Biochemist: The target is ribosome-binding factor A: MNWRSDKLKSMFLEELNMVISKREDLKEIAFFTITDVELIDEGKILNVYFSVYDTKEKLNEKIEILTAKLNEISNEIKGKIRKRIRTKFVPNIVFKYDNTPDRASRIEEIFKKINSKYSY

The starting minibinder is: DDFLDIPLTKSELIGLVGLAYQALQEIKKSISPEEYEELKKKLVQLMREIASVNSEDKLQELKPKFLEIFREVKEAIKKAQ

Predicted complex (target, then binder):
């Protein structure tokens, strides 16, 4: 287990959510959440995974537009995170669409249970 | 009932709000624009509240709010049938 990586992961997730939640221009593009982060290249790159919620017909287009926008502003987001956590080093940020099946399955299973209470 | 006992992370609760939003989007054309915008506003505001939470106790307090809003979404889906 990489204790340092897990601590950094939780820290970056929290700060990313705080910075991104205030961006109304992102919310106008798509309804989305940050789902995970991954530190690679000896801590020099932070991969940030996100999920998008919409109808199947609109989903691929919104993924493309949101991915482009998030990566266009990644240096601005990095700068805001640096101010908030006051560390010597904040990695370069790369945003990627999250298609991890296991995580989606748990959330979908919980949602299905809640939804089934209205069966008829 | 069982939902309130399930420990959820911030990301997981946000994901559940996202799925409720997706369900609302699927019936957008089948309900009035006023009802659609009211429910969308509640889901967006809940998303912002969840993202702003910085304590476990306050995060768990938002689970009943999700259930209340999701119940309203389910009622809208039922009416749209």
């Amino acid at each position: 287990m990489n204790w340092r990586s897990d601590k950094l992961k939780s820290m970056f997730l929290e700060e990313l959510n705080m910075v991104i939640s205030k961006r109304e221009d992102l919310k106008e593009i798509a309804f989305f959440t940050i789902t995970d982060v991954e530190l690679i290249d000896e801590g020099k790159i932070l991969n940030v995974y996100f999920s998008v919620y919409d109808t199947k017909e609109k989903l691929n287009e919104k993924i493309e537009i949101l991915t482009a926008k998030l990566n266009e502003i990644s240096n601005e987001i990095k700068g805001k995170i640096r101010k908030r956590i006051r560390t010597k080093f904040v990695p370069n940020i790369v945003f990627k669409y999250d298609n991890t099946p296991d995580r989606a399955s748990r959330i979908e299973e919980i949602f299905k249970k809640i939804n089934s209470k209205y069966s008829y | 009932d069982d939902f309130l006992d399930i420990p959820l992370t911030k990301s997981e609760l946000i994901g559940l709000v996202g799925l409720a939003y997706q369900a609302l989007q699927e019936i957008k054309k089948s309900i009035s624009p006023e009802e659609y915008e009211e429910l969308k506003k509640k889901l967006v505001q809940l998303m912002r509240e969840i993202a702003s939470v910085n304590s476990e106790d306050k995060l768990q307090e938002l689970k009943p709010k999700f259930l209340e809003i999701f119940r309203e979404v389910k009622e809208a889906i039922k009416k749209a049938q």

Structural biologist: All structures and binding effects here are predictions, so experiments might show something different.

Biochemist: The first variant changes binder leucine 16 to histidine and phenylalanine 70 to lysine. Leu16 rests on target Ile107, Ile110 and Phe111, and Phe70 on target Phe111, Ile114 and Asn115. Is the pair tolerated?

Structural biologist: No, predicted affinity falls sharply, and no reliable pose emerges. Putting two polar groups against a greasy target helix may be responsible, but their effects can't be separated here.

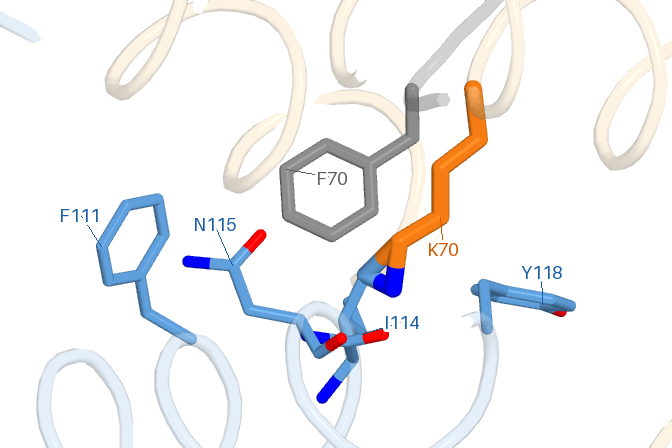
Phenylalanine 70 to lysine beside target Phe111, Ile114 and Asn115, with the old side chain gray, the new orange and target residues blue. These views use one predicted model apiece and draw its polar contacts as dashes; only those that persist from model to model count as bonds in the text.

Biochemist: What do you expect from arginine 48 to histidine? The arginine only grazes target Glu24.

Structural biologist: Binding is likely comparable, so the starting design remains the parent. His48 lies against target Met18, apparently trading one minor contact for another.

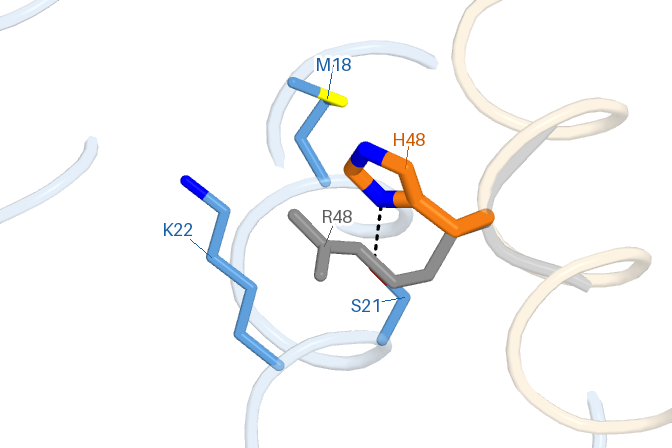
Arginine 48 to histidine near target Met18, Ser21 and Lys22.

Biochemist: Binder Tyr21 leans on target Phe31. What's the likely effect of tyrosine 21 to lysine?

Structural biologist: Likely a loss in binding. The pose is uncertain, but a flexible, charged chain is presumably a poor substitute for one ring against another.

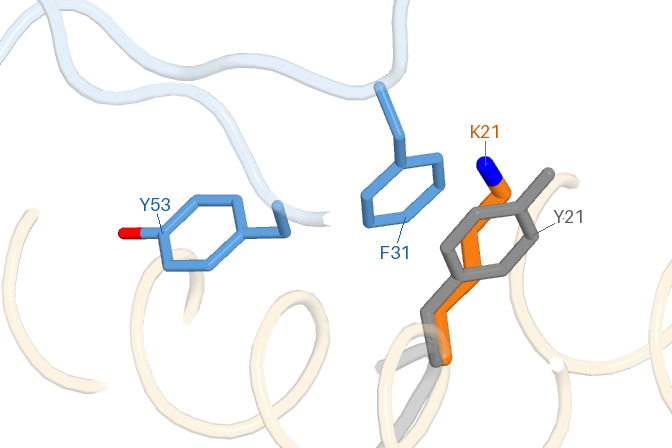
Tyrosine 21 to lysine near target Phe31 and Tyr53.

Biochemist: Take glycine 18, arginine 48 and phenylalanine 70 all to valine. Gly18 brushes target Phe31 and Tyr53; the others sit as described. How well does this bind?

Structural biologist: Probably less well than the parent, with no dependable pose. Valine might crowd position 18 or fall short of the target at 70.

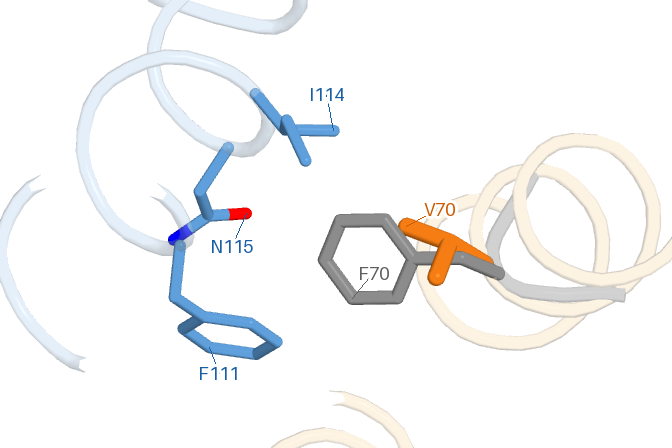
Phenylalanine 70 to valine near target Phe111, Ile114 and Asn115.

Biochemist: How would leucine 19 to valine with leucine 67 to alanine change engagement? Leu19 contacts target Ile107, Glu108 and Phe111, while Leu67 just reaches target Ile114.

Structural biologist: It weakens predicted engagement and leaves the placement unresolved. Both side chains shrink, so I suspect looser packing against the target helix.

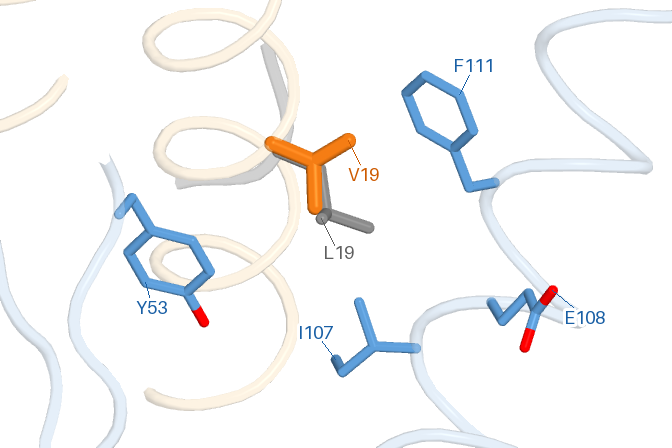
Leucine 19 to valine near target Tyr53, Ile107, Glu108 and Phe111.

Biochemist: Are glycine 18 to serine and valine 44 to isoleucine tolerated? Like Gly18, Val44 lightly touches target Phe31.

Structural biologist: No, modelled affinity drops. Without a trustworthy pose, I can only suggest that one of these side chains fits awkwardly beside that ring.

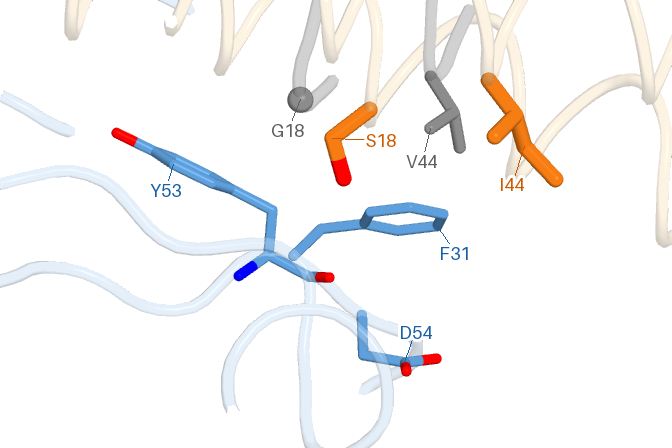
Glycine 18 to serine and valine 44 to isoleucine near target Phe31 and Tyr53.

Biochemist: What's expected from tyrosine 21 to tryptophan, against target Phe31, plus glutamate 26 to serine? Glu26 skims target Thr55.

Structural biologist: Binding is likely impaired, and the geometry is unclear. Tryptophan may be too bulky despite being aromatic, though serine could also destabilize the binder's first helix.

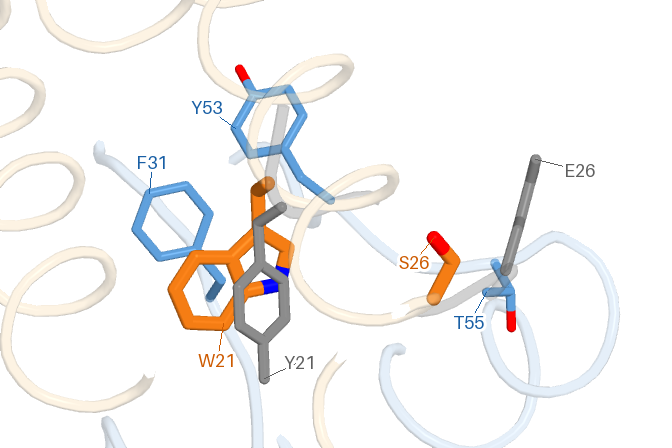
Tyrosine 21 to tryptophan and glutamate 26 to serine near target Phe31, Tyr53 and Thr55.

Biochemist: In that helix, Ser11 has no steady partner, and Gly15 hardly reaches target Tyr53 and Ile107. What's the effect of serine 11 to threonine with glycine 15 to glutamine?

Structural biologist: Likely a gain in binding, making this the parent. Thr11 hydrogen-bonds to target Asn17, both new residues meet target Thr35, and Gln15 lies against target Ile107. Binder Ile6 also picks up target Ile110. Together, the mutations seem to fill unused space.

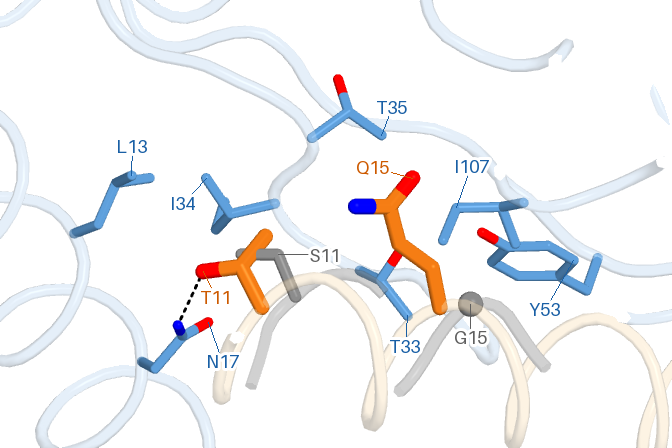
Serine 11 to threonine and glycine 15 to glutamine near target Asn17, Thr35 and Ile107.

Biochemist: How well does it bind after proline 7 to tryptophan and glutamate 75 to tyrosine? Pro7, in a loop, makes a backbone hydrogen bond with target Arg106; Glu75 touches and hydrogen-bonds to target Tyr118.

Structural biologist: Probably about as well as before, so neither is kept. The backbone bond survives, Tyr75 shifts to target Tyr120, and binder Leu67 meets target Tyr118, plausibly an even exchange.

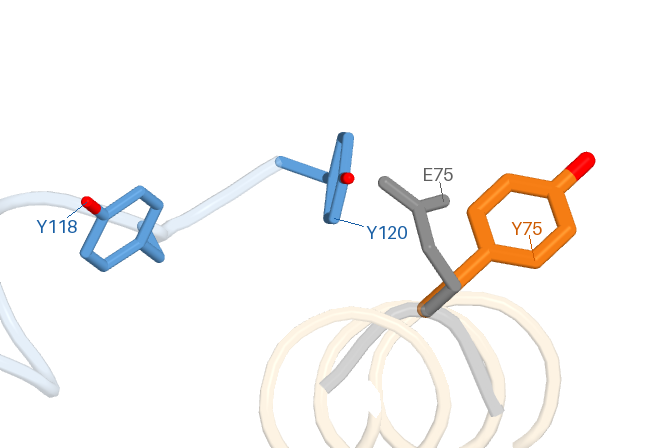
Glutamate 75 to tyrosine near target Tyr118 and Tyr120.

Biochemist: How would glutamine 15 to methionine with lysine 74 to phenylalanine change engagement? Gln15 spans target Thr35 and Ile107. Lys74 hydrogen-bonds to the target backbone at Ile114 and Asn115 and contacts its Tyr118.

Structural biologist: Computed engagement weakens. Met15 keeps both partners and adds target Arg103, while Phe74 rests on target Asn115 and Ser119. Losing lysine's hydrogen bonds may outweigh the new packing.

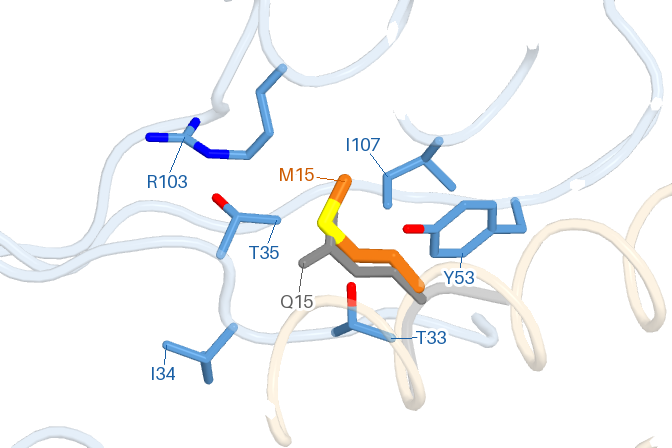
Glutamine 15 to methionine near target Thr35, Arg103 and Ile107.

Biochemist: Are valine 44 to tyrosine, arginine 48 to aspartate and phenylalanine 70 to lysine tolerated together? Val44 sits on target Phe31. Arg48 now pairs with target Glu24 but lies near the target's positive Lys27. Phe70 retains its original partners.

Structural biologist: Yes, and predicted affinity even improves, so all three carry forward. Tyr44 contacts target Phe31 and Lys27, hydrogen-bonding to the latter's backbone. Asp48 forms a salt bridge with that lysine, plausibly turning repulsion into attraction. Lys70 lies along target Phe111 and Ile114 and hydrogen-bonds to Asn115. So lysine can fit here, though no mutation earns individual credit.

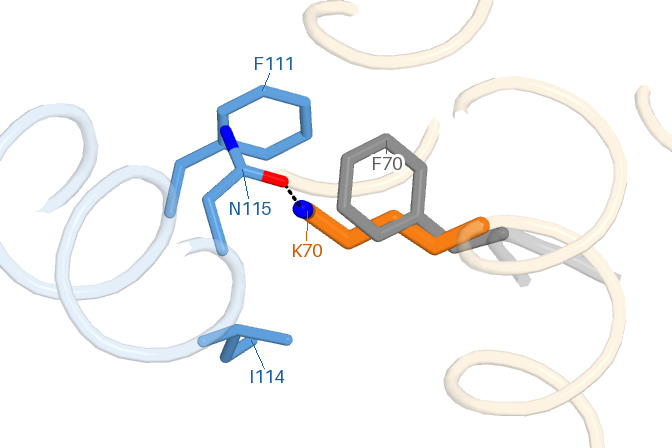
Phenylalanine 70 to lysine near target Phe111, Ile114 and Asn115.

Biochemist: What do you expect from isoleucine 14 to lysine with phenylalanine 66 to methionine? The originals contact target Thr33 and Phe111, respectively.

Structural biologist: Binding is likely improved, and this becomes the parent. Lys14 keeps target Thr33 and hydrogen-bonds to target Asn17, while Met66 only grazes target Phe111 and Ile114. Lysine's greasy stem and polar tip may suit this spot, although methionine could contribute.

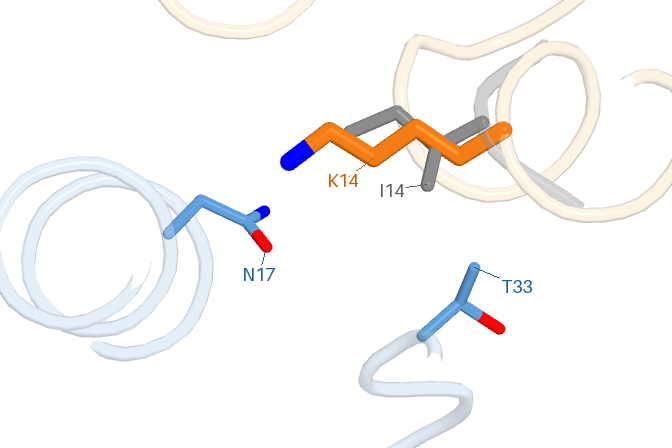
Isoleucine 14 to lysine near target Asn17 and Thr33.

Biochemist: What's the effect of leucine 16 to histidine alone? Leu16 still nestles among target Ile107, Ile110 and Phe111.

Structural biologist: Likely a loss in binding. His16 keeps the latter two, but both it and binder Glu12 lose target Ile107. A flat, polar ring seems to match this hydrophobic patch less well.

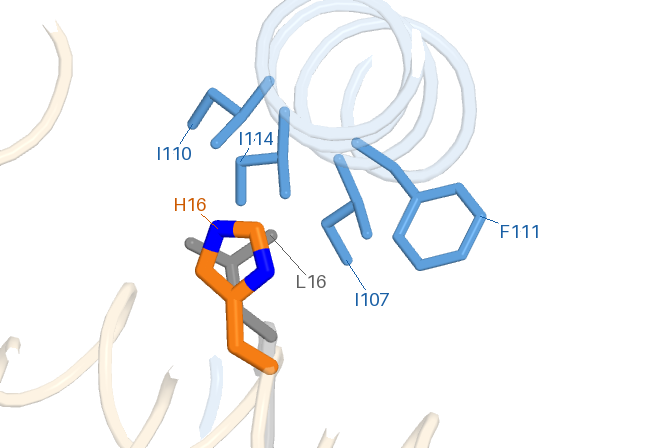
Leucine 16 to histidine near target Ile107, Ile110 and Phe111.

Biochemist: How well does the parent bind after leucine 8 to methionine and glutamine 15 to asparagine? Leu8 brushes target Ile110, and Gln15 bridges target Thr35 and Ile107.

Structural biologist: Probably far less well. Met8 settles on target Ile110. Asn15 keeps target Ile107 and hydrogen-bonds to target Tyr53, but loses Thr35. Binder Lys10 also loses its salt bridge to target Glu14. Asparagine may be too short to bridge, though it isn't tested alone.

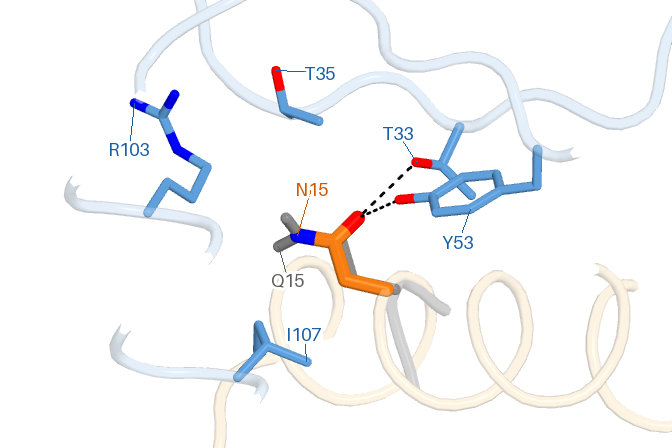
Glutamine 15 to asparagine near target Thr35, Tyr53 and Ile107.

Biochemist: How would leucine 67 to lysine change engagement? This third-helix leucine now covers target Ile114 and Tyr118.

Structural biologist: It greatly weakens predicted engagement. Lys67 finds no stable partner and the binder shifts, breaking the bonds from its Asp2 to target Lys117 and Tyr118, and from its Lys70 to target Asn115. Leucine probably anchors this end.

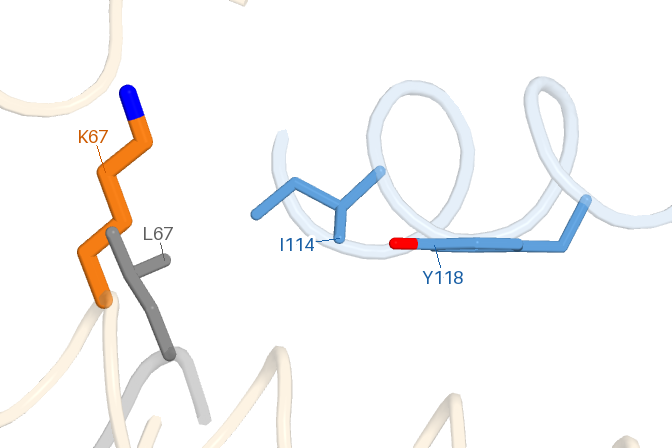
Leucine 67 to lysine near target Ile114 and Tyr118.

Biochemist: Are glutamine 22 to lysine and tyrosine 44 to leucine tolerated? Gln22 skims target Tyr53 and Asp54; Tyr44 holds target Lys27 and Phe31.

Structural biologist: No, expected affinity drops steeply, with no convincing pose. Leucine cannot supply tyrosine's hydrogen bond, which may matter, but so may the added charge at 22.

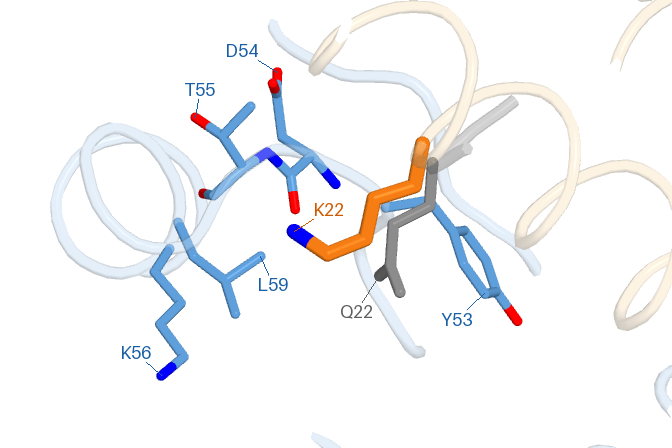
Glutamine 22 to lysine near target Tyr53, Asp54 and Lys56.

Biochemist: What's expected from methionine 47 to asparagine? Met47 lies against target Phe31.

Structural biologist: Binding is likely improved, and the mutation is kept. Asn47 still touches that ring, while binder Lys14 loses its hydrogen bond to target Asn17. These contacts don't explain the gain.

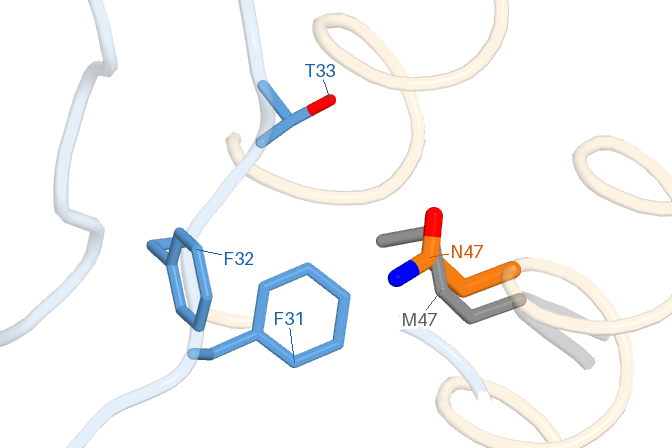
Methionine 47 to asparagine near target Phe31, Phe32 and Thr33.

Biochemist: What's the effect of leucine 16 to histidine with serine 52 to asparagine? Leu16 occupies its usual patch, and Ser52 just reaches target Met18.

Structural biologist: Likely a loss in binding. His16 now misses target Ile110, and Asn52 only brushes target Met18 and Ser21. Binder Asp2 loses its salt bridge and Lys70 its hydrogen bond. Histidine's poor fit is again the probable cause.

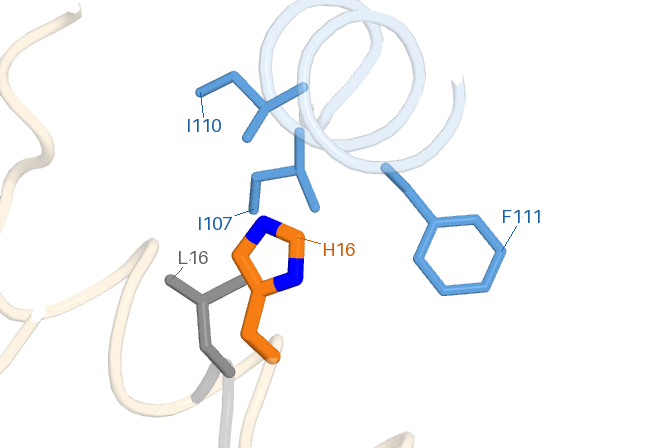
Leucine 16 to histidine near target Ile107, Ile110 and Phe111.

Biochemist: Which design comes out best overall?

Structural biologist: The parent carrying Asn47, predicted to bind far better than the start, with a confidently modelled interface: DDFLDIPLTKTELKQLVGLAYQALQEIKKSISPEEYEELKKKLYQLNDEIASVNSEDKLQELKPKMLEIKREVKEAIKKAQ

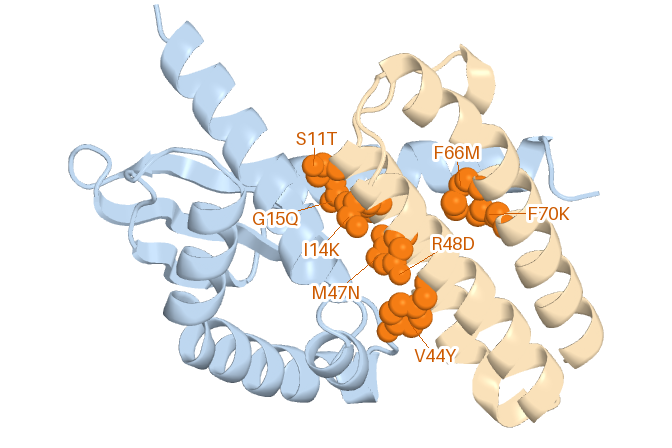
The final complex, with the target pale blue, the binder pale orange and side chains that differ from the start as orange spheres.

Biochemist: What does this target want from a binder?

Structural biologist: The predictions favor hydrophobic cover for the target surface running from Ile107 to Tyr118, supplied by binder Phe3, Leu16, Leu19 and Leu67, with a long side chain at 70. Around target Phe31, they favor binder Tyr21 and Tyr44, with Asn47 alongside and perhaps glycine at 18.

They also favor polar residues that reach their partners: Thr11 and Gln15 at target Thr35, Lys14 at target Thr33, and Asp48 opposite target Lys27, although these all arrive in combinations.

They argue against histidine at binder position 16 and lysine at 21 or 67. Less certainly, since the evidence comes from combined mutations, they discourage shortening binder Gln15, Leu19 or Tyr44, or replacing the polar tip of Lys74 with a ring.